The starting nanobody covered a mixed surface of a DUF4440 domain-containing protein from Bacillales: a hydrophobic patch flanked by polar loops and basic side chains. Every effect on binding described here, like every structure, came from computation rather than experiment.

Target sequence: MTFHFNEAVNDVEDKQLEEHILLLEKQVMEYDYQKLSSLLAEDFREFGNSGTKYTKQDQLDSVINKNSPKHNNRFSVTEFKVNMLSPDVVLATYKTLRERDLKQSLRSSIWQNNGERWQMTFHQGTPTS

Starting nanobody: QVQLVESGGGLVQPGGSLRLSCAASGFKLGPEETNWYRQVPGQGLEWVTSIDYDGDTNYADSVKGRFTVSRDNPKSTVSLQMNSLKPEDTGVYYCMALRDTITMVEHWGQGTQVTVSS

The two are predicted to dock like this:
């Protein structure tokens, strides 16, 4: 009987999904209009730490580079975890450390597979002090 | 095009006052964190003050008691009242809006000159 083999395959697939979603999450955090445009769903919504609501267009407008800052690695990501809510919907939760001033936030994202790619449909950050 | 615009700089005698203003153009300036920095001649950028989304303010020791930062949310502006100015306050003053979202974008203004000289 190959129950252990099947469990090992499922564990590998779960780990591979988590690593893939983490890669996509980090790409959203880059100053790259094309990546952001492809990774955010058209109905994307974000609740910012300030309580302000943002759309996909609001985020695209914010990263249009006229005088791009030189702040690489603005976030460190830890405690990244993925929970599959359905075969094509994933909840990602993690912690960020803003490296310039060491400010921490808890973060959550909803990713959805539309049959061709994963896109972020929702993000929220919550400051932890 | 997204831009912050500072205004209100100028030449003032020691002990005088100036009020700087920072306004957004081309995007909504929500109640995000707003900072003032200054470029002192011959030195790098120095953080001066901040006002966060809750209205909490912080000040560098060198300006406490003399400078007051405030926000007018209906007008989407942030102001810096500078009293009891000293020659060492001379510099180019920049506002920076920090949008604390997944992209963590900093929006910097072009700066306004403040000169304190007798």
């Amino acid at each position: 009987m190959t129950f252990h083999f099947n469990e090992a395959v499922n564990d590998v697939e779960d780990k591979q999904l988590e690593e893939h979603i983490l890669l996509l999450e980090k790409q959203v955090m880059e100053y790259d209009y094309q990546k952001l445009s492809s990774l955010l769903a058209e109905d994307f919504r974000e609740f910012g730490n300030s309580g302000t609501k943002y759309t996909k267009q609001d985020q695209l407008d914010s990263v249009i580079n006229k005088n791009s800052p030189k702040h690489n690695n603005r976030f460190s990501v830890t405690e990244f975890k993925v929970n599959m809510l359905s075969p094509d919907v994933v909840l990602a939760t993690y912690k960020t450390l803003r490296e310039r001033d060491l400010k921490q936030s808890l973060r959550s994202s909803i990713w959805q597979n539309n049959g061709e790619r994963w896109q972020m449909t929702f993000h929220q950050g919550t400051p932890t002090s | 095009q997204v831009q912050l615009v500072e205004s209100g700089g100028g030449l003032v005698q020691p002990g005088g006052s100036l009020r700087l203003s920072c306004a957004a153009s081309g995007f909504k300036l929500g109640p995000e964190e707003t900072n003032w920095y200054r470029q002192v001649p011959g030195q790098g950028l120095e953080w001066v003050t901040s006002i966060d989304y809750d209205g909490d303010t912080n000040y560098a020791d060198s300006v406490k008691g003399r400078f007051t930062v405030s926000r007018d949310n209906p007008k989407s502006t942030v102001s810096l009242q500078m009293n009891s100015l000293k020659p060492e306050d001379t510099g180019v003053y920049y506002c920076m809006a920090l949008r604390d979202t997944i992209t963590m974008v900093e929006h910097w203004g072009q700066g306004t000159q403040v000169t304190v000289s007798s």

Numbering is sequential along each chain, without an antibody scheme. Mutated residues belong to the nanobody and their contact partners to the target. Each trial modified the reference, the best design up to that point, and was compared with it.

Trial 1 combined p.Glu32Gln in CDR1 with p.Met104Trp, p.Val105Gln and p.Glu106His in CDR3. The original residues had contacted, respectively, Ser50, Arg74 and Phe75, Ser62, and His71. The modelled interface was plausibly far less stable, and the starting design remained the reference. No reliable binding pose emerged, so the loss could not be traced to any one mutation.

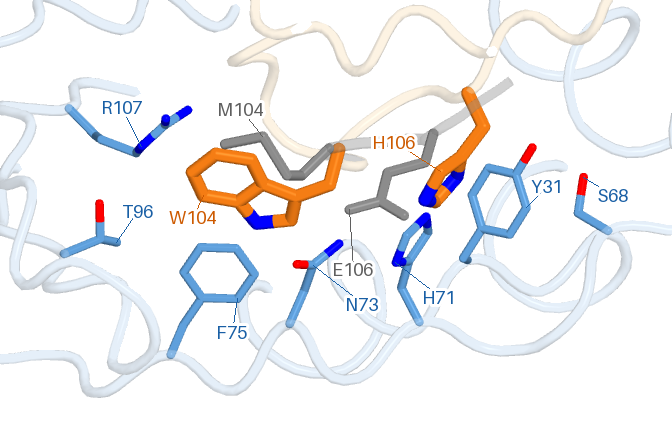
Mutations p.Glu106His and p.Met104Trp near target His71 and Phe75, with old side chains gray, new ones orange and target residues blue. These views use one predicted model apiece and draw its polar contacts as dashes; a bond that most other predictions lack is treated as absent in the text.

Trial 2 paired p.Ile102Val with p.Val105Ile. Ile102 had packed against Val28, Met29, Glu46 and His123, and Val105 against Ser62. In a word, the predicted result was better, and this design became the reference. Val102 exchanged Met29 for Met120 and kept a backbone hydrogen bond to Glu46, while Ile105 additionally reached Tyr31 and Val63. The pair probably fitted the hydrophobic surface more closely.

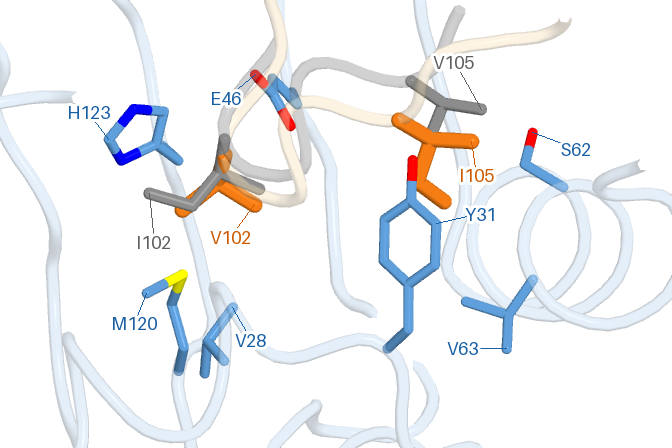
Mutations p.Ile102Val and p.Val105Ile with target Val28, Tyr31, Val63 and Met120.

Trial 3 introduced p.Met104Gln, replacing a residue that lay against Met29, Phe75, Thr96 and Arg107. Calculations indicated that it favored complex formation, and it was carried forward. Gln104 touched only Phe75, but CDR1 gained contacts with Asn49, Ser50 and Gly51. The benefit may therefore have come from how the whole nanobody settled.

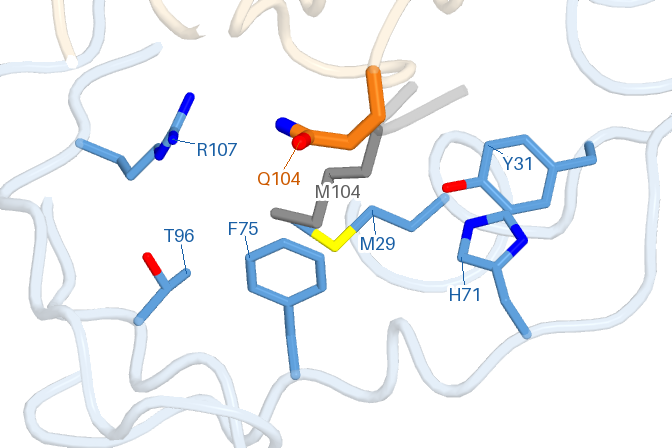
Mutation p.Met104Gln with target Met29, Phe75, Thr96 and Arg107.

Trial 4 combined p.Arg99Gly and p.Asp100Glu in CDR3. Arg99 had rested on Tyr54, and Asp100 had formed a salt bridge with Arg107. The predicted interface was plausibly less stable, and both were discarded. Gly99 made no lasting contact, while Glu100 gave up the salt bridge and hydrogen-bonded to Asn49, Ser50 and Tyr54. The pose shifted, and the longer acid may have displaced CDR1 from that region.

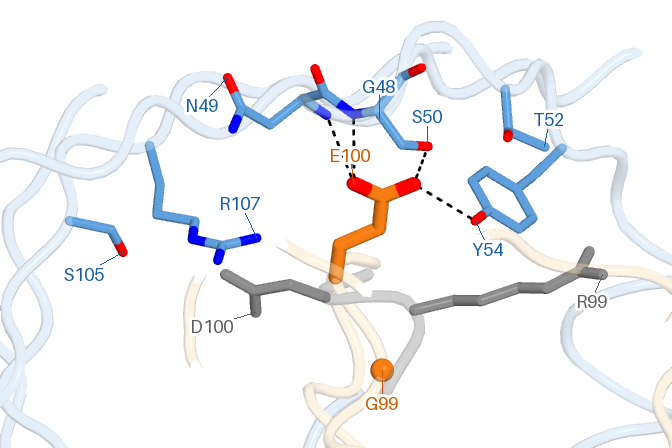
Mutations p.Arg99Gly and p.Asp100Glu with target Asn49, Ser50, Tyr54 and Arg107.

Trial 5 joined p.Val102Thr to p.Gln104Val. Val102 had packed against Val28, Met120 and His123, and Gln104 against Phe75. The computed result was, in short, far worse, and neither was kept. Val104 still touched Phe75, whereas Thr102 hydrogen-bonded to Glu46 but lost Val28 and Met120. A hydroxyl may have suited this nonpolar site poorly, although its effect was not isolated.

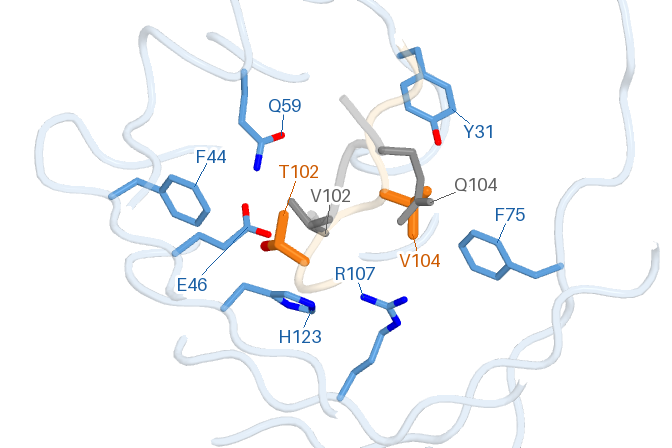
Mutations p.Val102Thr and p.Gln104Val with target Glu46, Phe75 and His123.

Trial 6 comprised p.Lys28Thr and p.Glu32Asp in CDR1, p.Asp56Lys in CDR2, and p.Thr103Pro in CDR3. Lys28 and Asp56 had lacked stable contacts; Glu32 had engaged Gly48, Asn49, Ser50 and Tyr54, and Thr103 had touched Val28, Leu36 and Gln59. Calculations indicated that the set favored complex formation, and all four entered the reference. Thr28 stayed free, Asp32 hydrogen-bonded to Asn49 and Ser50, and Lys56 reached the Ser129 backbone. Pro103 packed against Met29, Tyr31 and Leu36, possibly also stiffening CDR3, but no single mutation could be credited.

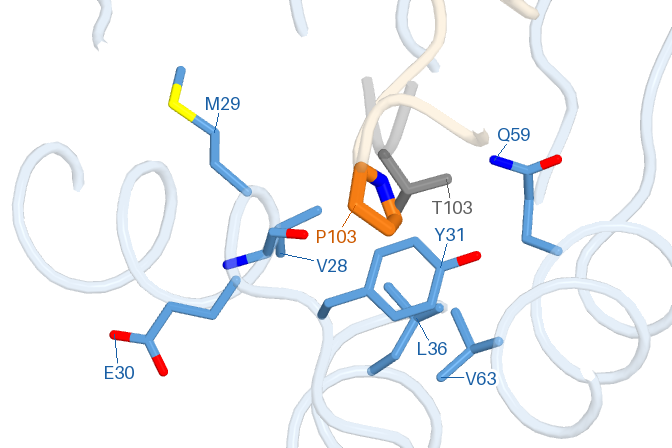
Mutation p.Thr103Pro with target Met29, Tyr31, Leu36 and Gln59.

Trial 7 tested p.Val102Lys at the site lined by Val28, Met120 and His123. The modelled interface was plausibly much less stable, and valine was retained. Lys102 formed a salt bridge with Glu25 but lost Val28 and Met120, and CDR1 contacts fell away. The ion pair apparently could not offset placing a long, charged side chain in a hydrophobic site.

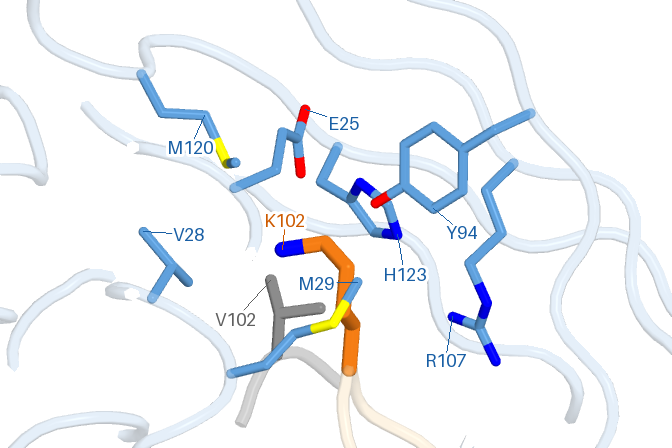
Mutation p.Val102Lys with target Glu25, Val28, Met120 and His123.

Trial 8 combined p.Gly30Ala, p.Asp32Phe and p.Asn35Lys in CDR1 with p.Tyr53Ser in CDR2. Gly30, Asp32 and Tyr53 had engaged the Asn49–Ser50 loop, and Asn35 had hydrogen-bonded to Arg100. The prediction was, put briefly, far worse, and the set was dropped. No dependable pose remained to explain it, though removing polar partners and bringing lysine near arginine were both possible causes.

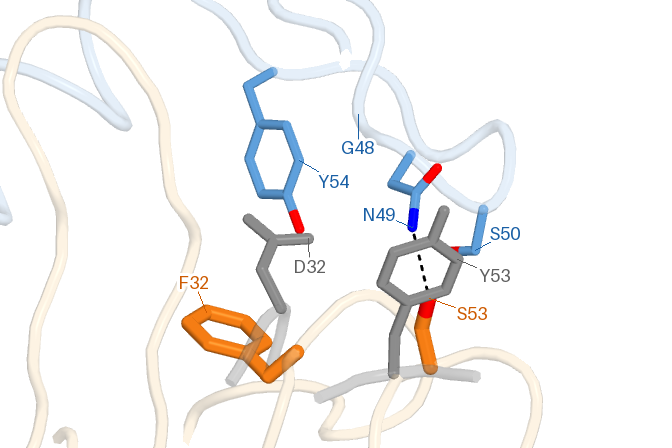
Mutations p.Asp32Phe and p.Tyr53Ser with target Asn49 and Ser50.

Trial 9 introduced p.Glu106Gln, where the glutamate had packed against and hydrogen-bonded to His71. Calculations indicated that it was roughly neutral toward complex formation, and the reference stood. Gln106 bonded to the His71 backbone and touched Pro69, suggesting that the negative charge was dispensable.

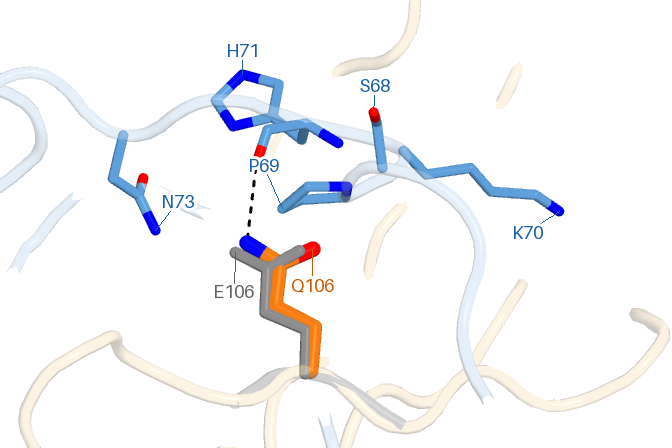
Mutation p.Glu106Gln with target Pro69 and His71.

Trial 10 tested p.Ile105Leu at a position lying against Tyr31 and Ser62. The predicted interface was plausibly far less stable, so isoleucine stayed. Leu105 kept both partners, leaving the local contacts unable to explain the loss. The nanobody's framework did lose contacts with target His71 and Arg100, perhaps because moving the side-chain branch altered the shape of CDR3.

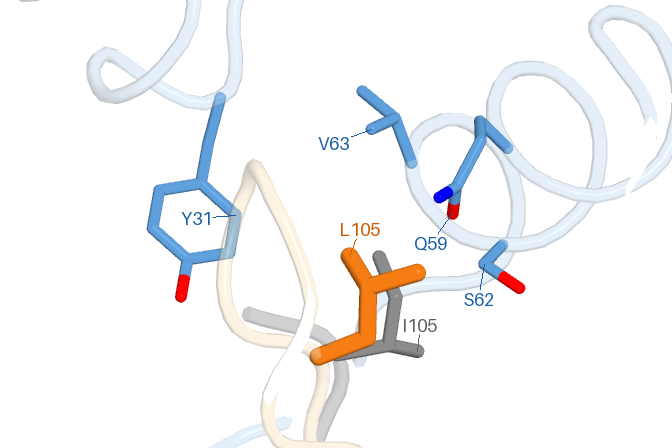
Mutation p.Ile105Leu with target Tyr31 and Ser62.

Trial 11 introduced p.Tyr53Phe, where the tyrosine had rested on Asn49 and Ser50. In a word, the computed effect was neutral, and it was not adopted. Phe53 made the same contacts, implying that the hydroxyl contributed little.

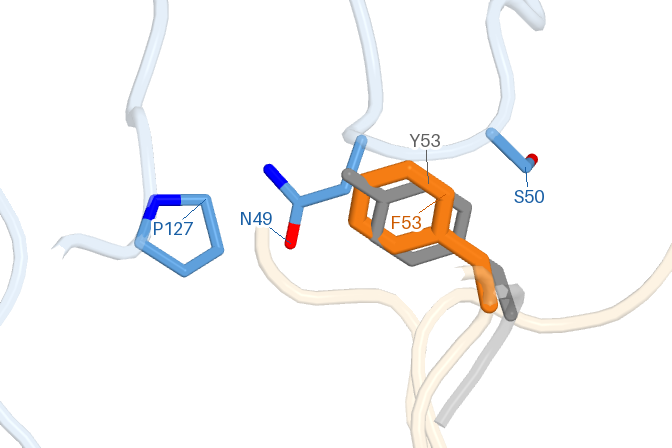
Mutation p.Tyr53Phe with target Asn49, Ser50 and Pro127.

Trial 12 tested p.Pro103Gln, replacing the ring that met Met29, Tyr31 and Leu36. Calculations indicated that it strongly disfavored complex formation, and it was discarded. Gln103 hydrogen-bonded to Gln59 and the Val28 backbone but lost Tyr31 and Leu36, and the pose moved. A flexible polar chain was probably a poor substitute for compact packing.

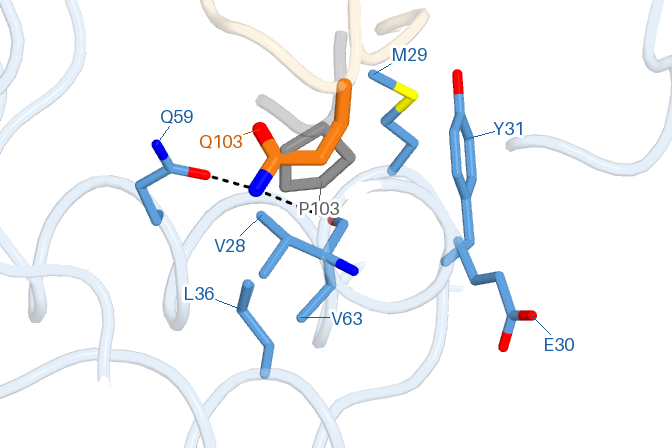
Mutation p.Pro103Gln with target Val28, Tyr31, Leu36 and Gln59.

Trial 13 placed p.Pro103Ile at the same site, between Met29, Tyr31 and Leu36. The modelled interface was plausibly less stable, and proline was kept. Ile103 packed against Val28, Leu36 and Gln59, while the nanobody's Arg99 and Val102 lost hydrogen bonds to target Gln59. Hydrophobicity alone thus seemed insufficient without proline's shape or backbone constraint.

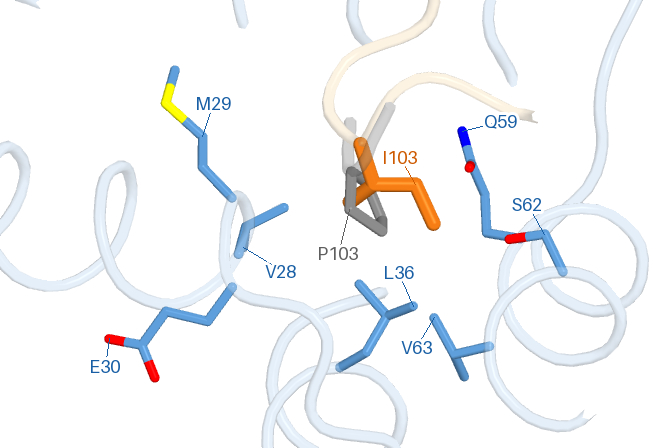
Mutation p.Pro103Ile with target Val28, Leu36 and Gln59.

Trial 14 exchanged the same proline, with its three hydrophobic partners, through p.Pro103Trp. Summed up, the predicted result was far worse, and the reference was unchanged. Trp103 reached Val28, Met29, Tyr31, Phe44 and Gln59, but the pose shifted and CDR1 contacts were lost. The indole was probably too large to fit without repositioning the nanobody.

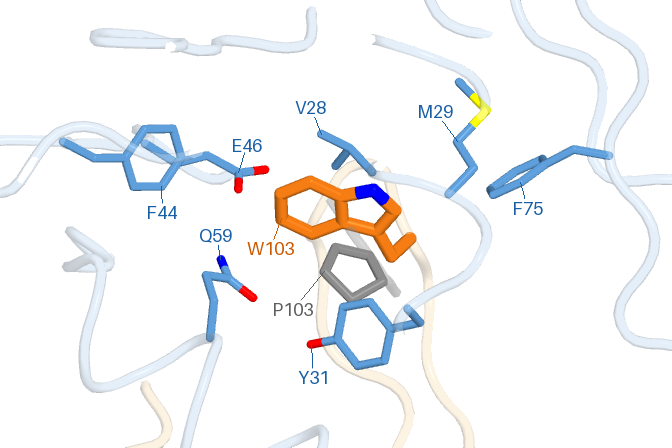
Mutation p.Pro103Trp with target Met29, Tyr31, Phe44 and Gln59.

Trial 15 introduced p.Gln104Tyr, where glutamine had touched only Phe75. Calculations indicated that it disfavored complex formation, and it was not retained. Tyr104 added packing with Asn73 and a hydrogen bond to Arg98, but the nanobody's Leu45 lost target Pro69 and His71. The rigid ring may have gained local contacts at the framework's expense.

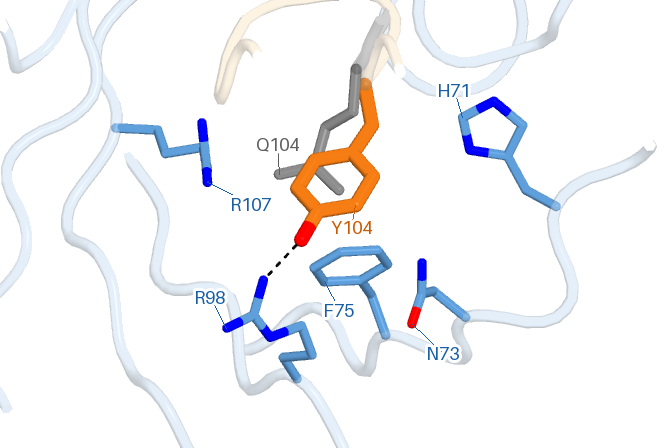
Mutation p.Gln104Tyr with target Asn73, Phe75 and Arg98.

Trial 16 paired p.Asp32Tyr with p.Ile105Leu. Asp32 had hydrogen-bonded to Asn49 and Ser50, and Ile105 had touched Tyr31 and Ser62. The computed interface was plausibly much less stable, and both were dropped. Tyr32 found no persistent partner, and Leu105 kept only Ser62. Because leucine alone had already produced a large predicted loss, the tyrosine's share was uncertain.

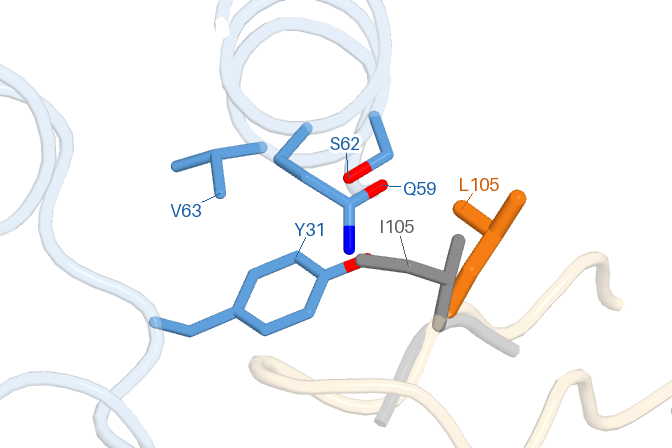
Mutation p.Ile105Leu with target Tyr31, Ser62 and Val63.

Trial 17 combined p.Asp32Glu and p.Lys56Ser, replacing residues bonded to the Asn49–Ser50 loop and the Ser129 backbone, respectively. In a word, the prediction was worse, and neither was kept. Glu32 only grazed Tyr54, and Ser56 made no stable contact. Either loss could have been responsible, particularly as glutamate had engaged this loop in earlier designs.

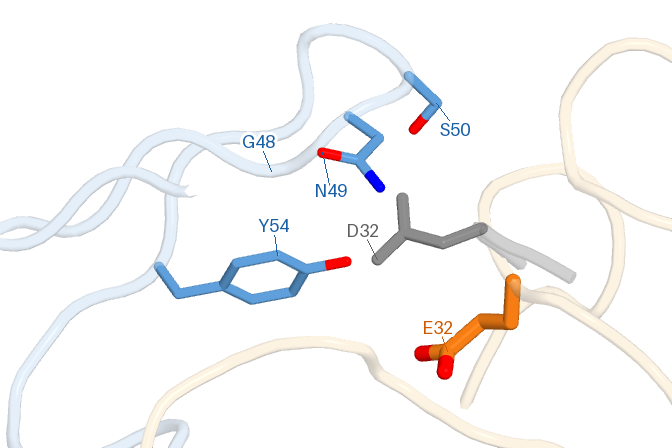
Mutation p.Asp32Glu with target Asn49, Ser50 and Tyr54.

Trial 18 comprised p.Leu29Val, p.Asp32Glu, p.Ser50Thr in CDR2, and p.Thr101Pro in CDR3. Leu29 had touched target Ser50 and Gly51, Asp32 had bonded to Asn49 and Ser50, and the nanobody's own Ser50 had brushed Arg100. Thr101 had packed against Glu46 and Tyr54 and hydrogen-bonded to Gln59. Calculations indicated that the set strongly disfavored complex formation, and it was discarded. Val29 moved to Thr52, Glu32 engaged the loop extensively, and Thr50 remained marginal. Pro101 retained only Glu46, so the loss of threonine's hydroxyl was a possible but unisolated cause.

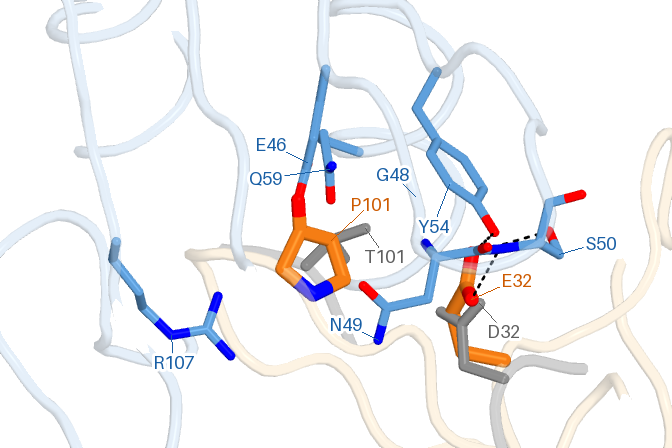
Mutations p.Asp32Glu and p.Thr101Pro with target Glu46, Ser50, Tyr54 and Gln59.

The best design overall came from trial 6 and carried p.Lys28Thr, p.Glu32Asp, p.Asp56Lys, p.Ile102Val, p.Thr103Pro, p.Met104Gln and p.Val105Ile. Its interface was confidently modelled and predicted to be far better than that of the starting nanobody.

Final nanobody: QVQLVESGGGLVQPGGSLRLSCAASGFTLGPDETNWYRQVPGQGLEWVTSIDYDGKTNYADSVKGRFTVSRDNPKSTVSLQMNSLKPEDTGVYYCMALRDTVPQIEHWGQGTQVTVSS

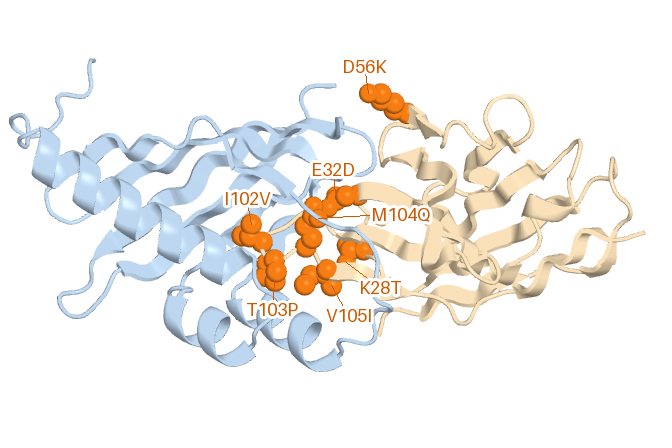
The whole final complex, with the target pale blue, the nanobody pale orange and side chains differing from the start as orange spheres.

The predictions favored a CDR3 with compact, nonpolar side chains on the target's hydrophobic patch: Val102 against Val28, Met120 and His123, Pro103 against Met29, Tyr31 and Leu36, and β-branched Ile105 against Tyr31 and Ser62. Beside Phe75, glutamine at position 104 was preferred to methionine or tyrosine.

Around this core, the favored design paired nanobody Asp32 with the target's Asn49–Ser50 loop, Thr101 with Gln59, Asp100 with Arg107, and Glu33 with Arg98, Arg100 and Lys103, although none of these was tested alone. Position 53 tolerated phenylalanine, and position 106 glutamine. The predictions argued against lysine at 102, long or bulky residues at 103 and leucine at 105. They also disfavored gaining local contacts at the cost of the hold that CDR1 had on the target's Asn49–Gly51 stretch, or that the framework had near its His71.